# Minibinder edits against PTS lactose/cellobiose transporter subunit IIA

The target is PTS lactose/cellobiose transporter subunit IIA.

Target sequence: MVKEQIVQHAMQIILHAGDARKHCMDALKAIESYDFALAEVEIKQANEEIVQAHRIQTDAITAETSGEDGEYSVLFAHAQDTLMTIYSEINIAKRMLAIFKAYDRRIEQLESRLEREEEND

Starting binder: DDDDDDDDDYNDAFEPDIEWVDMFLEIIKKEMKEVKDDDEKKKKIKKLAKQLLDFAEEVLKRYEDVGVSEALKEELESLISIIKKLAN

Co-folded model of the target and the binder:
Amino acid sequence: MVKEQIVQHAMQIILHAGDARKHCMDALKAIESYDFALAEVEIKQANEEIVQAHRIQTDAITAETSGEDGEYSVLFAHAQDTLMTIYSEINIAKRMLAIFKAYDRRIEQLESRLEREEEND
Amino acid sequence: DDDDDDDDDYNDAFEPDIEWVDMFLEIIKKEMKEVKDDDEKKKKIKKLAKQLLDFAEEVLKRYEDVGVSEALKEELESLISIIKKLAN
């Protein structure tokens, strides 16, 4: 049943994309707390969910036969849009991780200078 | 000014899921209105409504997990109530 198959694929894409988005937001929260190790784990989990969503998207495309039902094709297109937005969000989160790690390094250097000055007194 | 905190982030991030549920529900409502007396088609539409119900309940579980606002959860629960009526 093509209608059922199209919506089933769309639902699965949305569920995996949602899991990926949760991991991505948890990674950003970990960055706020300077827990960069946790942020890396969460980004990895987000990427794994995106891989699953992309696989389902590929399976849906190869099962094309009656994507002529415009309303159900729109439901699938919305699922694809959801996947594409989280893909972009993950790439930005990876950049934020790198940026804030670099800033944290500079803060550590300043803190070390302050500690040396206190101890040398 | 705490209204732009974590709740807003999760609401915006996951609002597309409730929009998708609403879109599918509107399609099901339209098909149910057009089916008239065709019992075989009615059964197929009810199957789609049951699929949507299962999905909407999964979305609600995620909403509870991530902690979206009560307003967004209530909106989804309202949609679920309508879907249940269509699914029998």

All structures and effects on binding are predictions, best read as plausible guesses rather than measurements.

## 1. Positions 13, 27 and 31

The binder's first helix receives tyrosine in place of Ala13, glutamate in place of Ile27 and methionine in place of Glu31. Predicted binding is improved, and this mutant becomes the running best. Tyr13 still packs against target Arg21 and Met25, and its longer side chain hydrogen-bonds to target Glu89. Met31 trades a salt bridge with target Lys3 for packing against Lys3 and Glu4, removing a negative charge near target Asp69 and Glu71. Glu27 looks less favorable, giving up isoleucine's packing and sitting near that same Glu71. No edit can be credited individually.

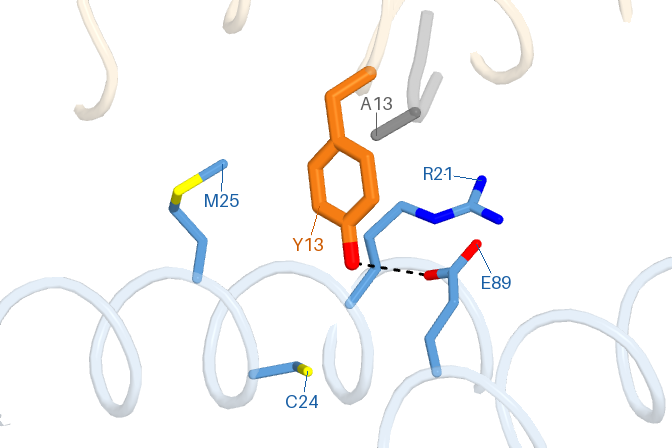
Tyrosine in place of Ala13, with the old side chain gray, the new one orange and target Arg21, Cys24, Met25 and Glu89 blue. These views use one predicted model apiece and draw its polar contacts as dashes; the discussion ignores those that don't recur across predictions.

## 2. Position 26

With glutamine in place of binder Glu26, predicted binding is essentially unchanged. Neither side chain holds a lasting contact with the target, which probably explains why the charge matters little. The edit is not kept.

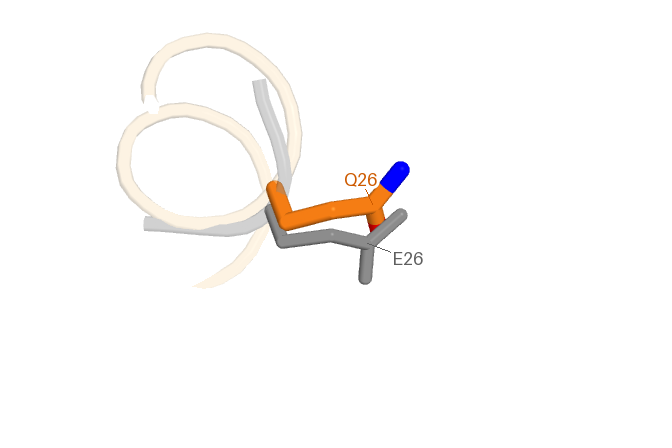
Glutamine in place of Glu26, with no target residue near enough to draw.

## 3. Positions 23, 55 and 62

This mutant has valine in place of Met23, tryptophan in place of Phe55 and glutamine in place of Arg62. It comes out far behind in the prediction. The shorter Val23 loses target His78, while Trp55, on the second helix, covers target Ile14 and Leu15 as phenylalanine did. Neutral Gln62 loses the salt bridge to target Asp19 and the packing against Gly18, a plausible but unisolated cause.

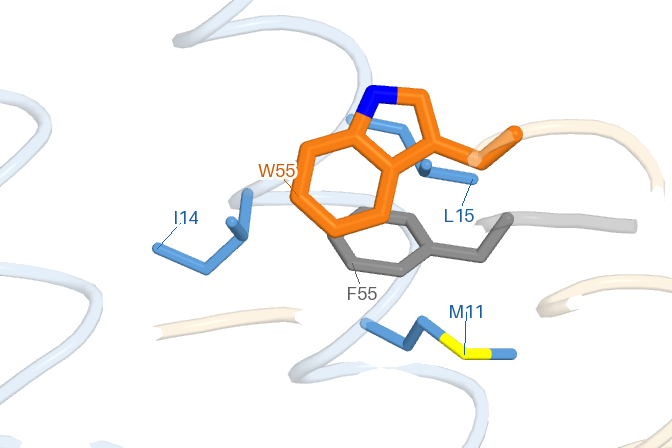
Tryptophan in place of Phe55, beside target Met11, Ile14 and Leu15.

## 4. Position 23

Leucine in place of binder Met23 leaves predicted binding about level, and the running best stands. Methionine rests against target His78, whereas leucine only grazes it, suggesting that this contact contributes little.

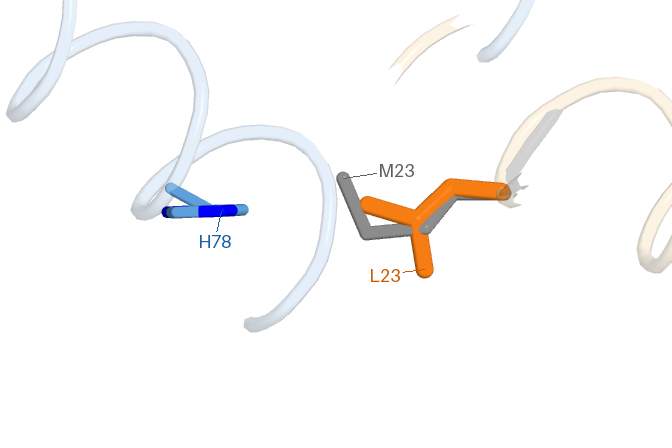
Leucine in place of Met23, beside target His78.

## 5. Positions 10, 52 and 62

The binder takes histidine in place of Tyr10, isoleucine in place of Leu52 and methionine in place of Arg62. Predicted binding is sharply reduced. The mutant cannot be placed reliably on the target, so only the old contacts are informative. Tyr10 lay against target Met25 and hydrogen-bonded to Lys29, Leu52 touched target Met11, and Arg62 paired with target Asp19. Methionine cannot supply that charge pair, although any of the edits may contribute.

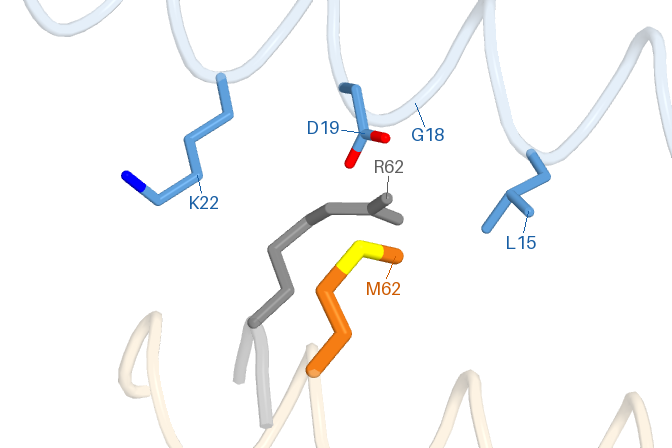
Methionine in place of Arg62, with target Leu15, Gly18, Asp19 and Lys22.

## 6. Positions 16, 24 and 30

Glutamate in place of Pro16, asparagine in place of Phe24 and phenylalanine in place of Lys30 together put the mutant far behind in the prediction. Glu16 gains a salt bridge to target Arg21, while Phe30 forfeits one to target Glu71. Small, polar Asn24 keeps target Met11 and Leu75 but loses Ala10 and Ile14. Poorer coverage of this hydrophobic patch may outweigh the new charge pair.

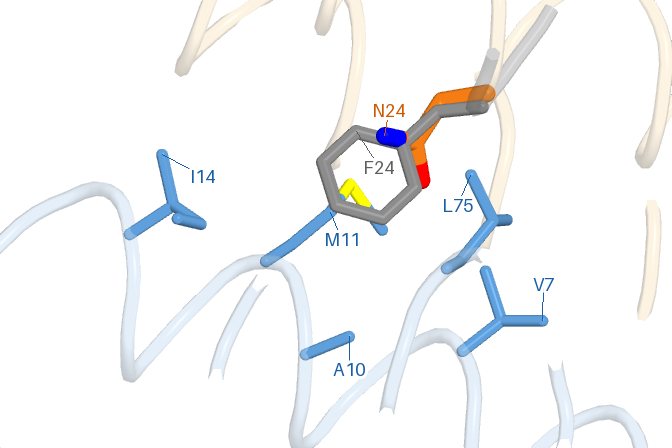
Asparagine in place of Phe24, with target Val7, Ala10, Met11, Ile14 and Leu75.

## 7. Positions 13, 31 and 48

Here the binder has glutamine in place of Tyr13, glutamate in place of Met31 and glutamate in place of Leu48. Predicted binding is reduced. The binder shifts on the target: Gln13 retains target Arg21 and Met25 but not Glu89, and Glu31 leaves target Lys3 and Glu4. Glu48 hydrogen-bonds to target Tyr72, abandoning leucine's packing against Glu4, Val7, Gln8 and Met11. Carboxylates at 31 and 48 may suit this partly nonpolar, partly acidic surface poorly.

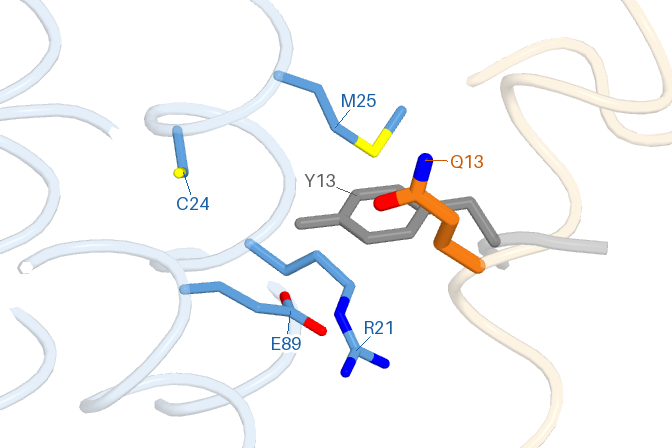
Glutamine in place of Tyr13, with target Arg21, Cys24, Met25 and Glu89.

## 8. Positions 27, 55 and 65

With arginine in place of Glu27, proline in place of Phe55 and tyrosine in place of the loop residue Asp65, predicted binding falls steeply. No dependable binding arrangement emerges. Arginine might have complemented target Glu71, but proline removes the ring covering target Ile14 and Leu15 and probably distorts the second helix. The effect of replacing Asp65, which lay against target Lys22, is unknown.

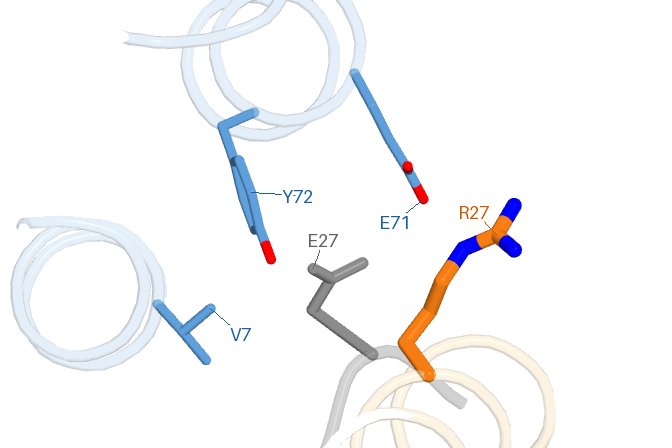
Arginine in place of Glu27, laid onto the earlier design's pose, with target Val7, Glu71 and Tyr72.

## 9. Positions 48, 55 and 58

The binder's second helix receives proline in place of Leu48, tyrosine in place of Phe55 and glutamine in place of Glu58. The mutant trails badly in the prediction, and its position on the target is uncertain. Phe55 and Glu58 both touched target Leu15, and their replacements are conservative. Proline is the likeliest cause, since it lacks the backbone hydrogen that a helix needs.

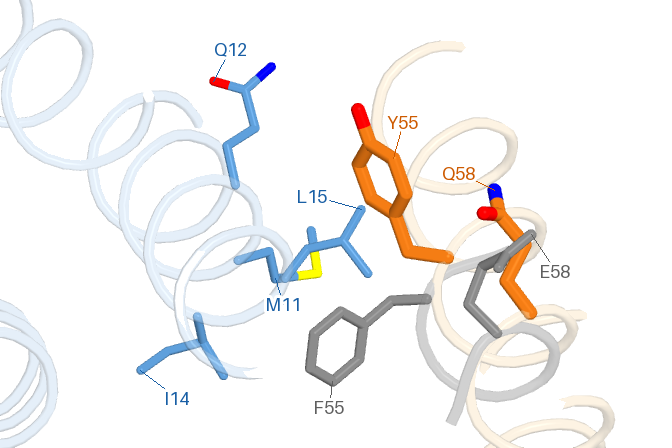
Tyrosine in place of Phe55 and glutamine in place of Glu58, laid onto the earlier design's pose, with target Met11, Gln12, Ile14 and Leu15.

## 10. Positions 17, 48 and 52

This mutant carries leucine in place of Asp17, valine in place of Leu48 and aspartate in place of Leu52. Predicted binding is greatly reduced, and no trustworthy complex is obtained. Asp17 only brushed target Gly18, whereas both leucines packed against target Met11. Burying the charge of Asp52 beside that methionine would be costly and may account for the result.

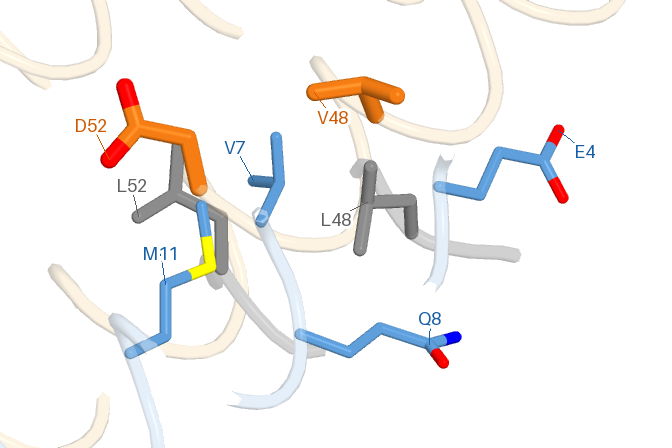
Valine in place of Leu48 and aspartate in place of Leu52, with target Glu4, Val7, Gln8 and Met11.

## 11. Position 24

Asparagine in place of binder Phe24, now alone, comes out far behind in the prediction. The binder no longer docks convincingly. Phenylalanine covered target Ala10, Met11, Ile14 and Leu75, and the small amide apparently cannot replace this hydrophobic anchor. This edit could by itself explain the outcome of mutant 6.

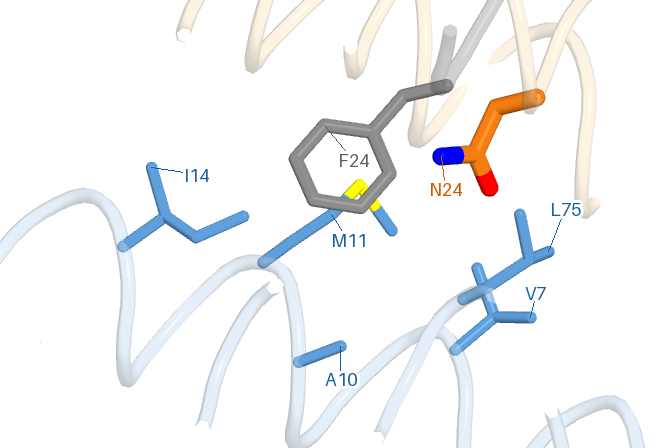
The lone edit of asparagine in place of Phe24, with target Val7, Ala10, Met11, Ile14 and Leu75.

## 12. Positions 34, 51 and 62

The binder has tyrosine in place of Glu34, methionine in place of Gln51 and serine in place of Arg62. Predicted binding is much reduced. Tyr34 touches target Met1, and Met51 moves from target Gln8 to Met11, Gln12 and Leu15. However, Glu34's salt bridge to target Lys3 and Arg62's to target Asp19 are gone, and serine makes no steady contact. Every mutant lacking Arg62 fares poorly, which implicates it, though it is never edited alone.

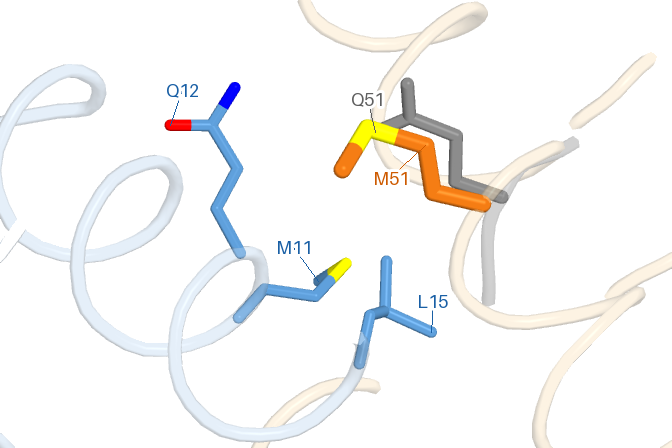
Methionine in place of Gln51, with the old binder laid onto the new pose, beside target Met11, Gln12 and Leu15.

## 13. Position 16

With only glutamate in place of binder Pro16, predicted binding is greatly improved, and this mutant becomes the running best. Proline scarcely reached target Arg21, whereas glutamate forms a salt bridge with it and may also regularize the first helix. Binder Asp9 gains contact with target Met25 and a salt bridge to Lys29. Binder Tyr10 and Tyr13 lose their hydrogen bonds to target Lys29 and Glu89, respectively, so these seem dispensable. In mutant 6, the accompanying edits evidently masked the benefit.

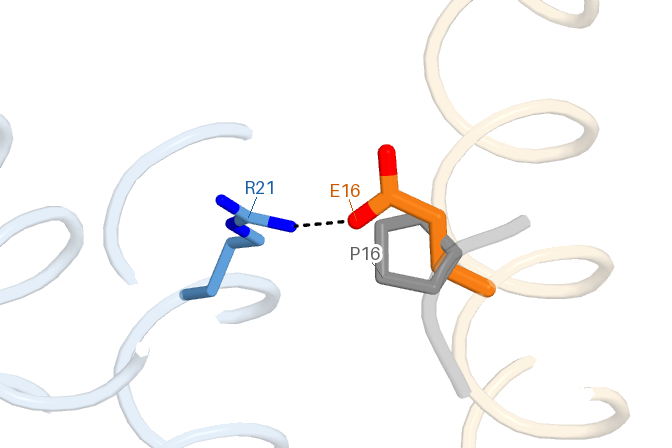
Glutamate in place of Pro16, beside target Arg21.

## 14. Position 6

Predicted binding is unchanged by alanine in place of binder Asp6, and the edit is not retained. Aspartate sat near the like-charged target Glu32, and alanine makes no persistent contact. Any repulsion at this edge of the interface is presumably weak.

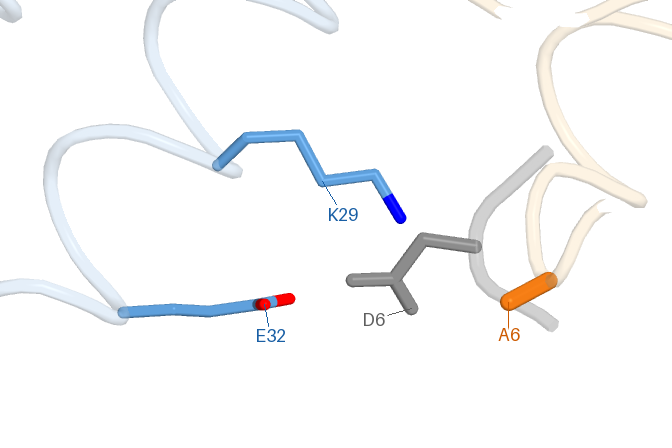
Alanine in place of Asp6, with target Lys29 and Glu32.

## 15. Position 48

Valine in place of binder Leu48 roughly ties with the running best in the prediction and is not adopted. It keeps target Glu4 and Gln8 but loses Val7 and Met11, while binder Gln51 gains a hydrogen bond to target Gln8. A smaller nonpolar residue thus seems adequate, pointing suspicion at the other edits in mutant 10.

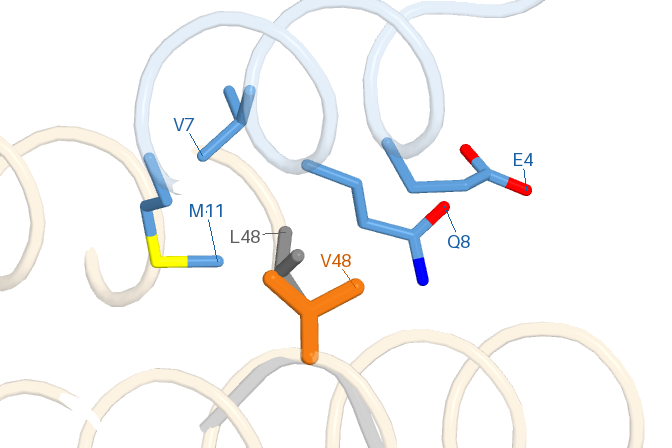
Valine in place of Leu48, with target Glu4, Val7, Gln8 and Met11.

## 16. Position 13

Phenylalanine in place of binder Tyr13 makes no appreciable difference to predicted binding, and tyrosine stays. Both rings pack against target Arg21 and Met25, so the hydroxyl appears unnecessary.

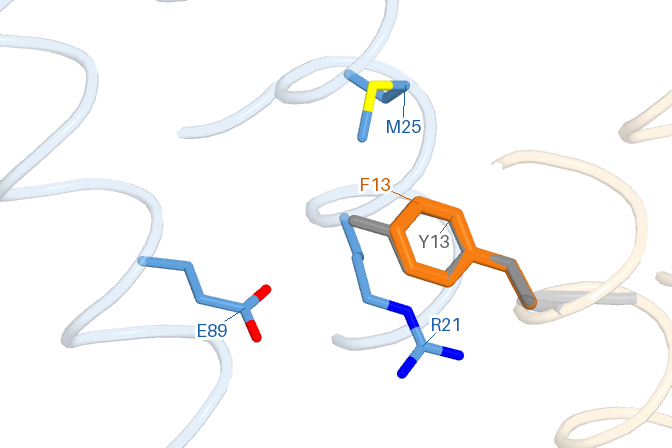
Phenylalanine in place of Tyr13, with target Arg21, Met25 and Glu89.

## Final design and target preferences

Mutant 13 is the best overall, carrying Tyr13, Glu16, Glu27 and Met31. It comes out far ahead of the start in the prediction, with a confidently modelled interface.

Final binder: DDDDDDDDDYNDYFEEDIEWVDMFLEEIKKMMKEVKDDDEKKKKIKKLAKQLLDFAEEVLKRYEDVGVSEALKEELESLISIIKKLAN

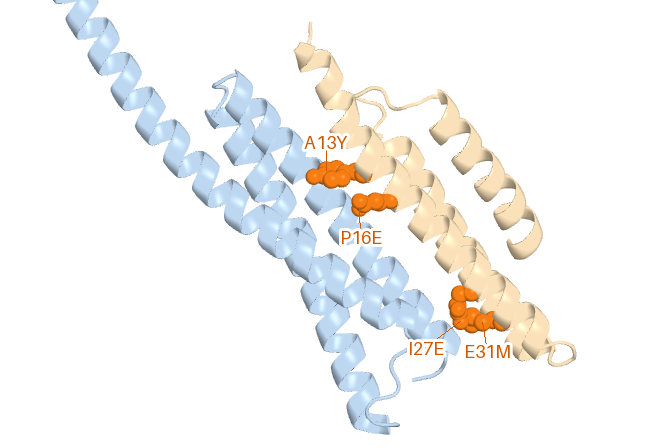
The final complex, with the target pale blue, the binder pale orange and side chains that differ from the start as orange spheres.

The predictions favor a hydrophobic center flanked by complementary charges. Binder Phe24 is the clearest anchor, covering target Ala10, Met11, Ile14 and Leu75. Binder Trp20, Leu52 and Phe55 extend this nonpolar surface, although none is tested alone. Around it, the predictions favor glutamate at binder position 16, facing target Arg21, and probably arginine at 62, facing target Asp19. Either tyrosine or phenylalanine serves at 13, methionine or leucine at 23, and leucine or valine at 48, while the charges at 6 and 26 are dispensable.

A small polar residue at binder position 24 is best avoided. On the weaker evidence of combined edits, so are carboxylates at 48 and 52, prolines within the second helix and removal of Arg62.